# A nanobody against a DUF306 domain

The nanobody in this series covered a surface of a DUF306 domain-containing protein from Trypanosomatidae, made up of an exposed strand, a neighboring helix and their flanking loops. Its third complementarity-determining region (CDR3) ran along the strand and onto the helix, while CDR2 and framework residues made the surrounding contacts. Every structure and every effect on binding described here was computed, and none was measured.

Target sequence: MEMKSLIGKYRVLSVNGRPAPAGVTVEFKPGENSGTIQMHAKVANFMNGQLKLGNRKLSGTLVSTMMLGSDDLMNIENALSQGFMDGMAYTVHDGGKLTLKSNTHTIKLVPA

Starting nanobody: EVQLVESGGGVVQPGGSLRLSCAASGFTISTFILFWYRQAAGIERELIASITYEGRTYYVDSVKGRFTISRDNSENTMYLQMNSLRAEDTGLYYCTAKEDIPVGPGLILLNWYWGQGTLVTVSS

Structure prediction before any mutation:
Amino acid sequence: MEMKSLIGKYRVLSVNGRPAPAGVTVEFKPGENSGTIQMHAKVANFMNGQLKLGNRKLSGTLVSTMMLGSDDLMNIENALSQGFMDGMAYTVHDGGKLTLKSNTHTIKLVPA
Amino acid sequence: EVQLVESGGGVVQPGGSLRLSCAASGFTISTFILFWYRQAAGIERELIASITYEGRTYYVDSVKGRFTISRDNSENTMYLQMNSLRAEDTGLYYCTAKEDIPVGPGLILLNWYWGQGTLVTVSS
């Protein structure tokens, strides 16, 4: 339904109002199955997930590499993995800006 | 069956102390990163503290110096010691756990569990 508006590469601007370190990105690509979207993130780790798109939420578990990063980077990784597992509401704004919102985090992103 | 069960909440006066416990069953916490969140009425849940399986801690500024997170892997339990409590600390306190499941060389699947919450009320 709204998958086309999500597809693309984004830079993470902030998590819960805290500015993200430079170079943190999230990319959405079409999934292999109907109703799915592939997520690829670069934070401290490379993180990947096949997400279900439904009820205006993205949900799924993530697979990650095992690098330690700064507290800020690890907090962003936790926001992504926890949020997608719980169900991440999304809002696409003018200019391709994206807000992802979970029970615990609000993540603001812009086209990269 | 995997469960996280919080306890130790209650009513306390400003300046008082409480110790929250989070007991895990159906898994062992030794390889988990553990978190406390709180939710005041009408507000989204907020992270307040975390502890890694190596014992490294993180606190948000509003609780730093007043709250102490700890873990006891032998009792399969995490704790939150809350000192110098304030009215704004009132809320439902949740423990969560992050499970790192090996799925290949250098790769982990990230999984999360939530408890049911324990209520802390700070009032005169």
């Amino acid at each position: 339904m709204e998958m086309k508006s999500l597809i693309g590469k984004y830079r993470v601007l902030s998590v819960n109002g805290r500015p993200a370190p430079a170079g943190v990105t999230v990319e959405f690509k079409p999934g292999e199955n109907s109703g799915t979207i592939q997520m690829h993130a670069k934070v401290a780790n490379f993180m990947n997930g096949q997400l279900k798109l439904g009820n205006r939420k993205l949900s799924g578990t993530l697979v990650s590499t095992m690098m330690l990063g700064s507290d800020d980077l690890m907090n962003i990784e936790n926001a992504l993995s926890q949020g997608f597992m719980d169900g991440m509401a999304y809002t696409v704004h003018d200019g391709g800006k994206l807000t992802l919102k979970s029970n615990t985090h609000t993540i603001k992103l812009v086209p990269a | 069956e995997v469960q996280l069960v919080e306890s130790g909440g209650g009513v306390v006066q400003p300046g008082g102390s409480l110790r929250l416990s989070c007991a895990a069953s159906g898994f062992t916490i030794s390889t988990f990163i553990l978190f406390w969140y709180r939710q005041a009425a009408g507000i989204e849940r907020e992270l307040i503290a975390s502890i890694t399986y190596e014992g490294r801690t993180y606190y948000v500024d509003s609780v730093k110096g007043r709250f102490t997170i700890s873990r006891d892997n032998s009792e399969n339990t995490m704790y939150l010691q809350m000192n110098s409590l304030r009215a704004e600390d009132t809320g439902l306190y949740y423990c969560t756990a992050k499970e790192d499941i090996p799925v290949g060389p250098g790769l982990i699947l990230l999984n999360w569990y939530w408890g049911q919450g324990t209520l802390v009320t700070v009032s005169s």

Residues are numbered sequentially along each chain, without an antibody numbering scheme. Each variant was built on the best design so far, the incumbent, and compared with it.

## CDR1 and the contacts of CDR3

The mutation I33N replaced Ile33 in CDR1, which had no steady contact with the target. The variant ranked better and became the incumbent. Asn33 made no steady contact either, so the contacts did not explain the gain.

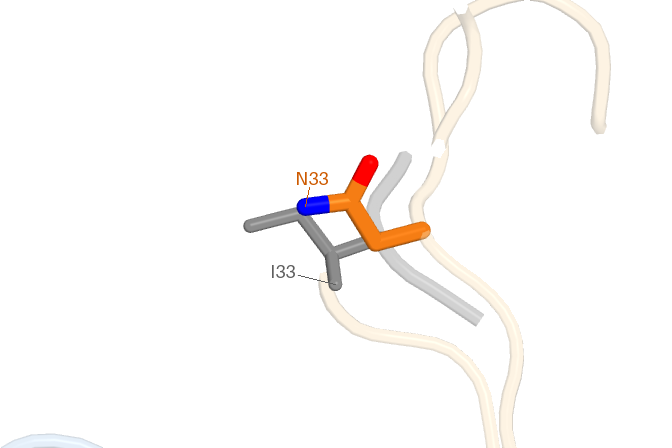
The I33N site, with no target residue near enough to draw; close-ups show the old side chain in gray, the new one in orange and target residues in blue. In every panel, a dashed line is a polar contact in that particular model; a bond that most other predictions lack is treated as absent in the text.

K98R changed a CDR3 lysine that hydrogen-bonded to Asn78 on the target helix. Predicted affinity decreased sharply, and Lys98 was kept. The nanobody could no longer be placed reliably on the target. Arginine preserves the charge, but its larger end group may have fitted poorly among the neighbors it had in this design.

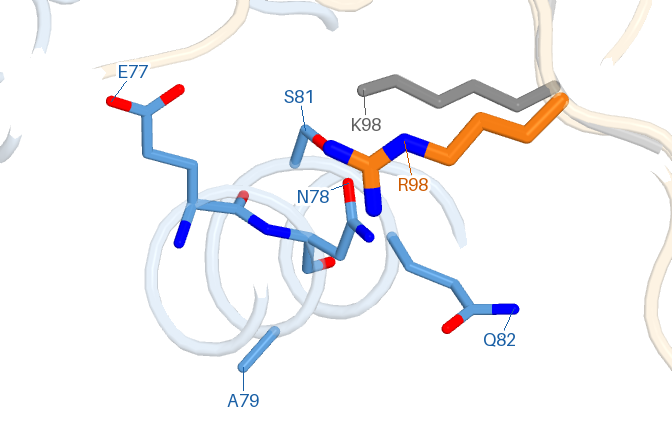
K98R overlaid on the earlier pose, near target Asn78, Ser81 and Gln82.

L107F put an aromatic ring in place of a CDR3 leucine resting on target Val63 and Thr65. It was computed to be highly unfavorable and was dropped. No dependable binding arrangement emerged, perhaps because a rigid ring could not settle where the smaller leucine had.

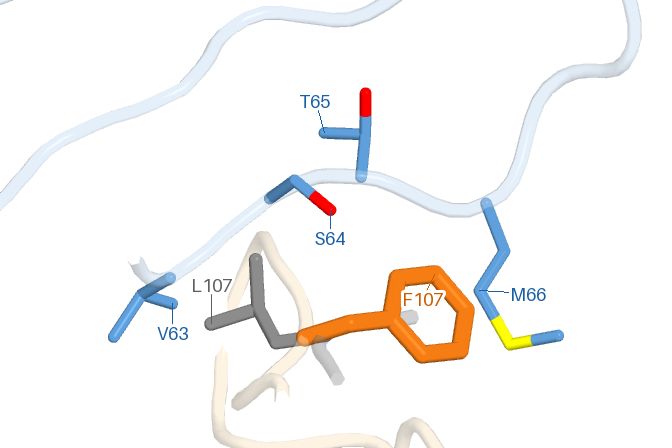
L107F beside target residues Val63 to Met66.

W112F altered Trp112 of CDR3, which lay against Asn78, Ser81, Gln82 and Met85 of the target helix and hydrogen-bonded to Ser81. The variant ranked far worse, and its position on the target was uncertain. Phenylalanine has less surface than tryptophan and no side-chain hydrogen-bond donor, and either loss could have mattered.

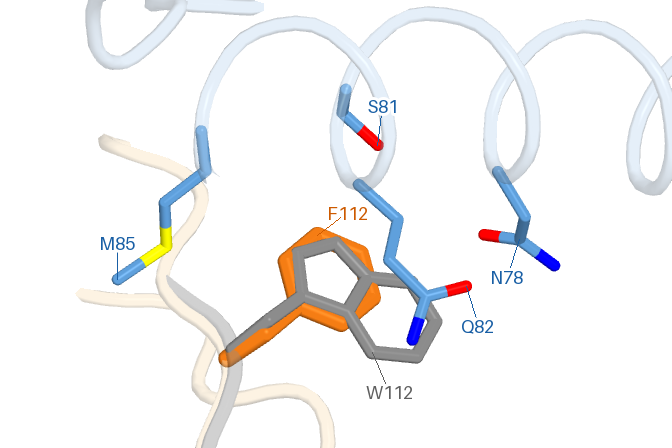
W112F against target Asn78, Ser81, Gln82 and Met85.

W112L exchanged the same helix-bound tryptophan for leucine. This was predicted to diminish binding greatly and gave no well-defined complex. Hydrophobic character alone was apparently insufficient.

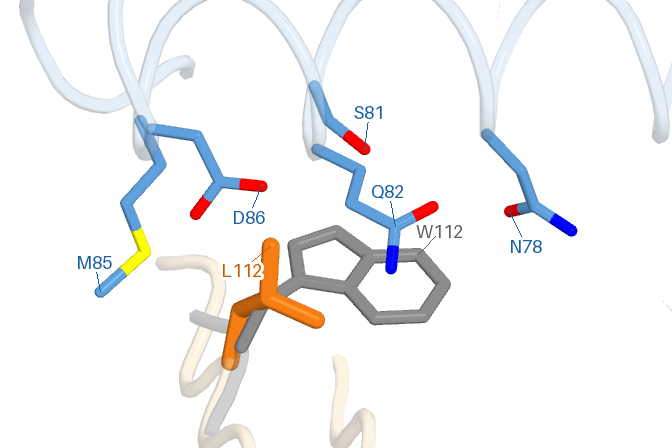
W112L overlaid on the earlier pose, near target Asn78, Ser81, Gln82 and Met85.

N111S and W112A together shortened the binder's Asn111, which touched target Met85, and the adjacent tryptophan. The pair ranked far worse, so both original residues stayed. No reliable complex was found. Losing the indole ring could have accounted for this, although the effect of Ser111 was not isolated.

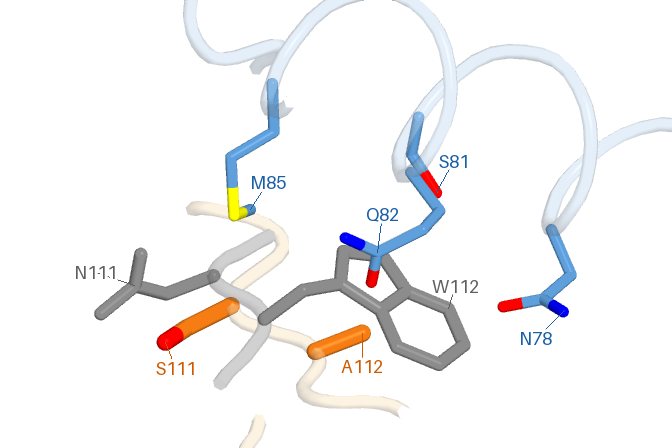
N111S and W112A with target Asn78, Ser81, Gln82 and Met85.

I29F enlarged a CDR1 residue that had no lasting contact with the target. Predicted affinity increased, and the mutation joined I33N in the incumbent. Phe29 also lacked a steady partner, while framework Trp114 lost its packing against target Gln82. The contacts offered no explanation, though an indirect effect on loop shape was possible.

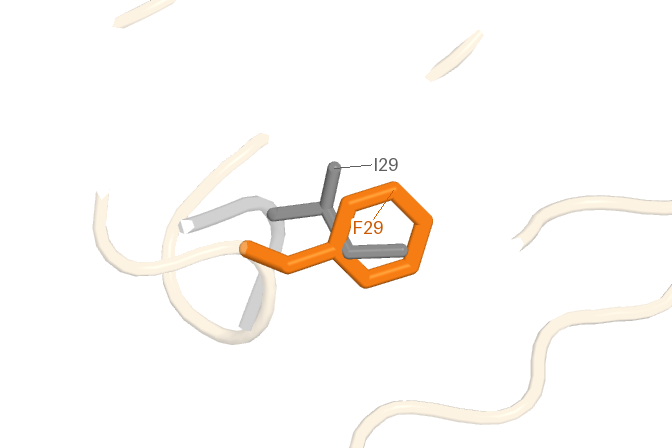
The I29F site, with no target residue close enough to show.

## CDR3 between strand and helix

G106I added a branched side chain at Gly106, which only grazed target Ser64, Thr65 and Met66. The change was computed to be strongly unfavorable and was discarded. The binding geometry became uncertain. Glycine fits tight spaces and adopts backbone angles that isoleucine resists, and the loop may have needed either property.

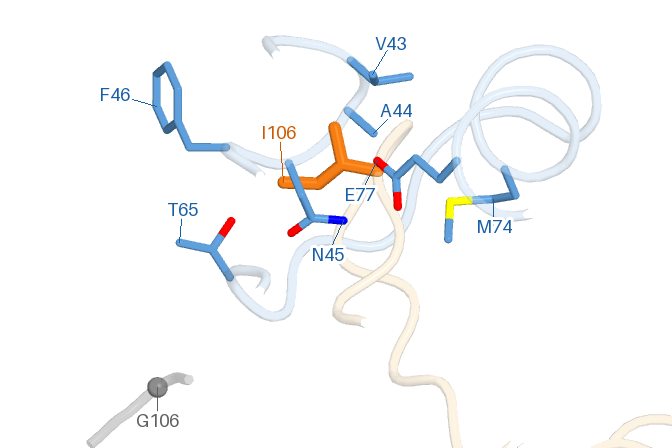
G106I overlaid on the earlier pose, near target Val43 to Phe46, Thr65, Met74 and Glu77.

W112L was tested again, now with Phe29 present, removing the indole from the target helix. Predicted affinity decreased steeply. Once more the nanobody had no dependable placement, suggesting that Phe29 had not relieved the need for tryptophan.

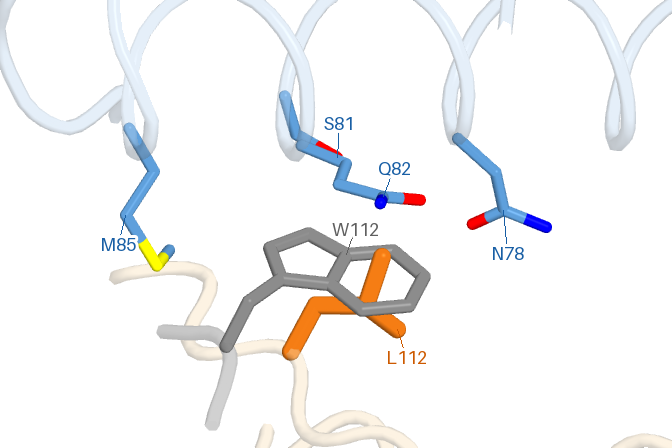
W112L beside target Asn78, Ser81, Gln82 and Met85.

W112F was likewise repeated at this helix contact. It ranked far worse, and Trp112 was retained. This time the complex could be interpreted: Phe112 still met target Ser81, Gln82 and Met85, but lacked the Asn78 contact and the hydrogen bond to Ser81. Those losses probably outweighed a new contact between binder Val103 and target Val63.

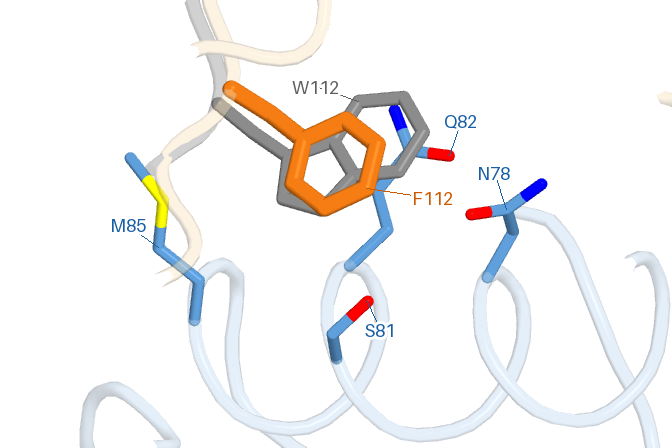
W112F beside target Asn78, Ser81, Gln82 and Met85.

L109W enlarged a leucine that lightly brushed target Thr61, Leu62 and Val63. It was predicted to diminish binding severely and was rejected. Trp109 did pack against Thr61 and Val63, so closer contact was no guarantee of improvement. Its bulk may have strained the neighboring backbone pairing with the target strand.

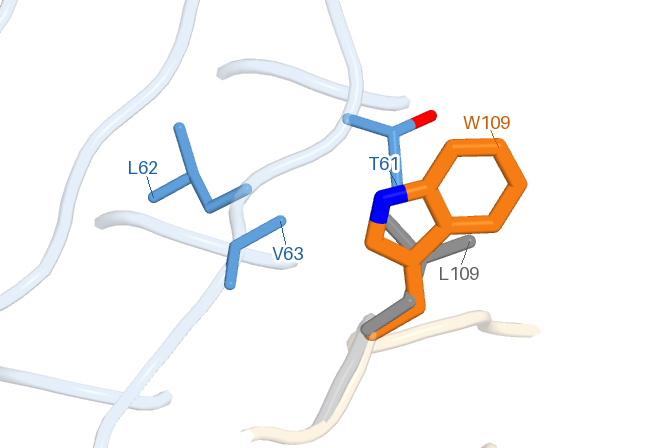
L109W over target Thr61, Leu62 and Val63.

N111I replaced the asparagine lying against target Met85. The variant was computed to be favorable and became the incumbent. Ile111 reached both Met85 and Thr61 of the target, and binder Val103 gained packing against target Val63. A branched hydrocarbon probably suited the methionine and the threonine methyl group better than a polar amide had.

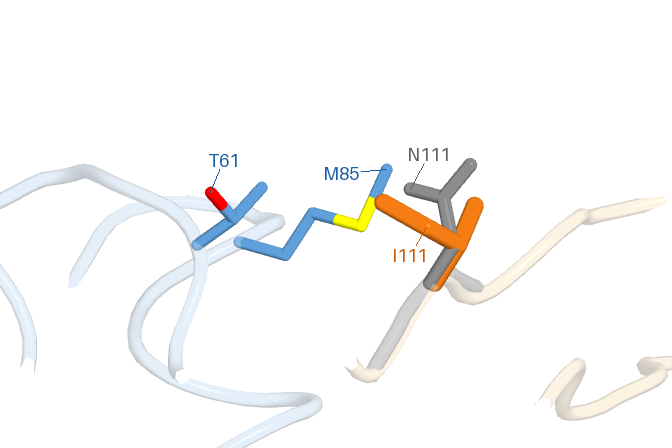
N111I with target Thr61 and Met85.

I108Y changed a residue that packed against target Ser64 and Met66 and shared a backbone hydrogen bond with Ser64. Predicted affinity was essentially unchanged, so Ile108 stayed. Tyr108 kept the backbone bond and the Met66 contact but no longer packed against Ser64. Binder Asp100 also reached Met66, while binder Leu107 lost target Thr65, and these shifts may have canceled out.

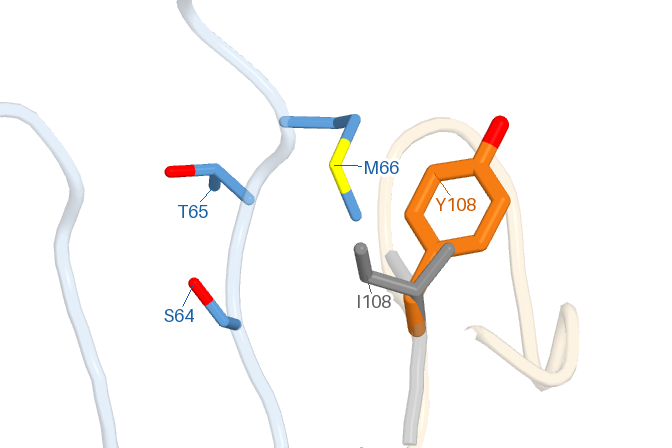
I108Y beside target Ser64, Thr65 and Met66.

## The helix around target Asn78

F35L and K98R were introduced together. Phe35 of CDR1 had only skimmed target Asn78, to which Lys98 was hydrogen-bonded. The pair was predicted to boost binding, and both mutations were carried forward. Arg98 preserved the hydrogen bond, and Leu35 remained at the edge of contact.

Elsewhere, binder Tyr37 gained packing against target His105, binder Arg56 hydrogen-bonded to the backbone of target Gly69, and binder Tyr58 met target Asp71. Tyr37 and framework Glu44 lost packing against target Gln82 and Lys101, respectively. Since K98R alone had ranked far worse, the smaller Leu35 may have made room for arginine. However, Phe29 and Ile111 had also arrived in between, and F35L was never tested alone, so neither mutation could be credited separately.

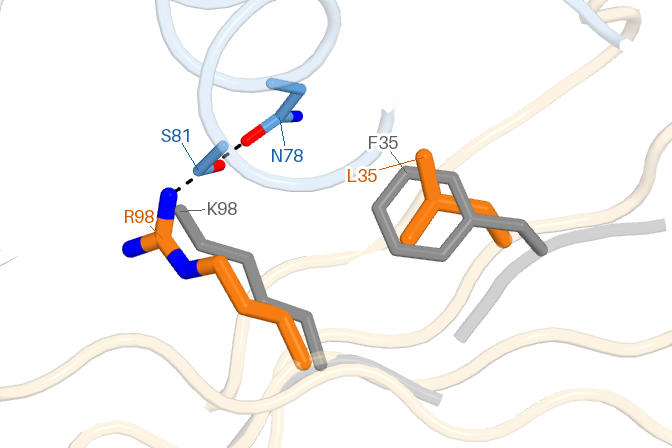
F35L and K98R near target Asn78 and Ser81.

## Along the target strand

V103L lengthened a CDR3 valine resting on target Val63. The variant ranked about the same and was not adopted. Leu103 made the same contact, so the extra carbon seemed to add little.

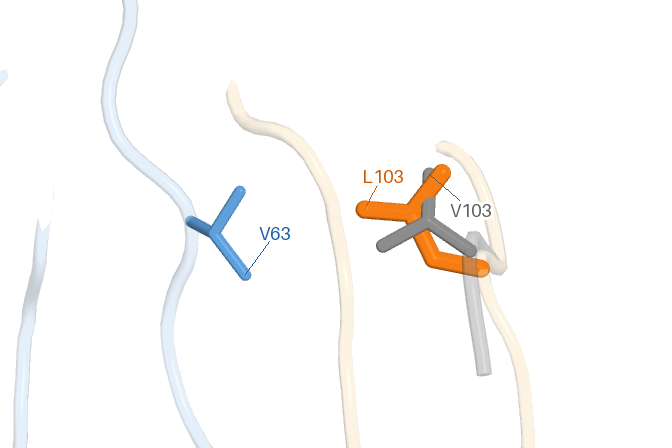
V103L beside target Val63.

L109F placed a ring at the leucine that loosely bordered target Thr61, Leu62 and Val63. Predicted affinity decreased, and the incumbent stood. Phe109 packed against Thr61 and Val63, but binder Ile111 and Val103 lost their respective contacts with those residues. The ring may have displaced useful packing, a cost that a new hydrogen bond from binder Tyr58 to target Asn75 apparently did not repay.

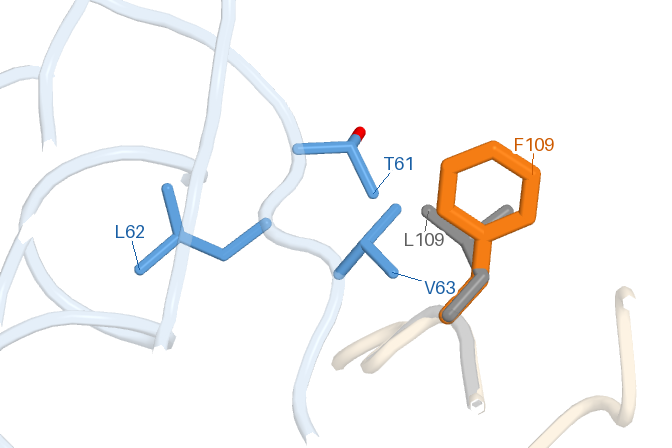
L109F over target Thr61, Leu62 and Val63.

I108L and L110E changed the residues whose backbones paired with target Ser64 and Leu62. Ile108 had packed against target Ser64 and Met66, and Leu110 against Ser64 and Ser81. The variant ranked far worse and was set aside. Both backbone bonds survived, and Leu108 kept its packing against Met66 but not Ser64. Glu110 hydrogen-bonded to both serines, yet lay close to target Glu77. Charge repulsion and the cost of burying a carboxylate were plausible causes, although a contribution from I108L could not be excluded.

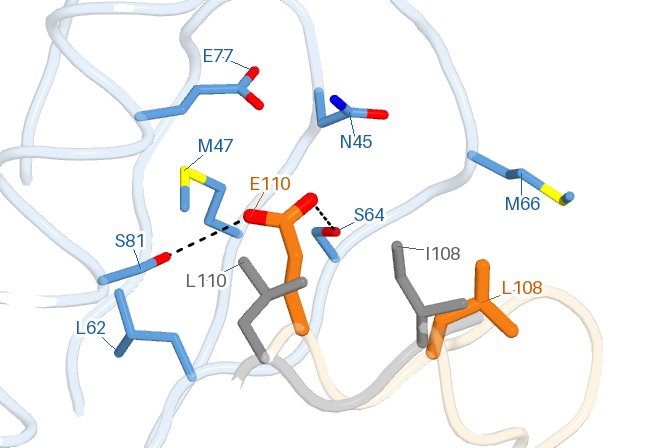
I108L and L110E with target Leu62, Ser64, Met66, Glu77 and Ser81.

## The interface as a whole

The best design carried I29F, I33N, F35L, K98R and N111I. It ranked far better than the start, and its interface was predicted with confidence.

Final nanobody: EVQLVESGGGVVQPGGSLRLSCAASGFTFSTFNLLWYRQAAGIERELIASITYEGRTYYVDSVKGRFTISRDNSENTMYLQMNSLRAEDTGLYYCTAREDIPVGPGLILLIWYWGQGTLVTVSS

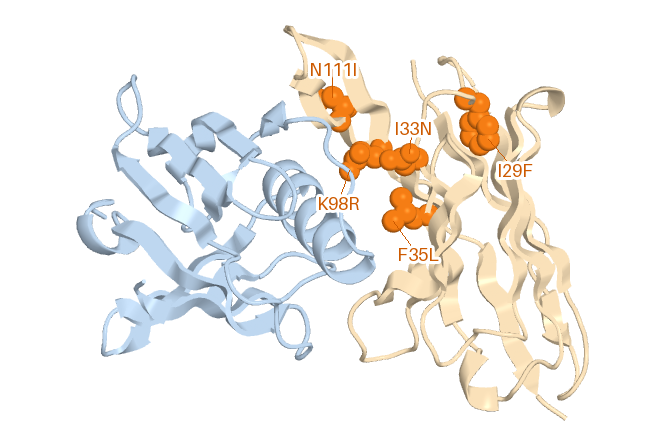
The final complex, with the target in pale blue, the binder in pale orange and side chains that differ from the start as orange spheres.

Along the target strand, the predictions favored backbone pairing through binder positions 108 and 110, with aliphatic side chains at 103, 107, 108 and 110 and glycine at 106. Position 103 tolerated leucine, and 108 tolerated tyrosine. On the target helix, they favored tryptophan at binder position 112, isoleucine at 111 beside Met85, and a hydrogen-bond donor at 98 for Asn78, with arginine favored only in a design that also carried Leu35. Phe29 and Asn33 helped without steady contact.

Around this core, binder Arg56 and Glu44 formed salt bridges with target Asp71 and Lys101, and binder Tyr37 and Trp114 hydrogen-bonded to target Gln82 and Asp86, though none of these positions was varied. The predictions argued against shrinking Trp112, putting aromatic rings at 107 or 109, adding bulk at 106 and, less certainly, placing a negative charge at 110 near target Glu77.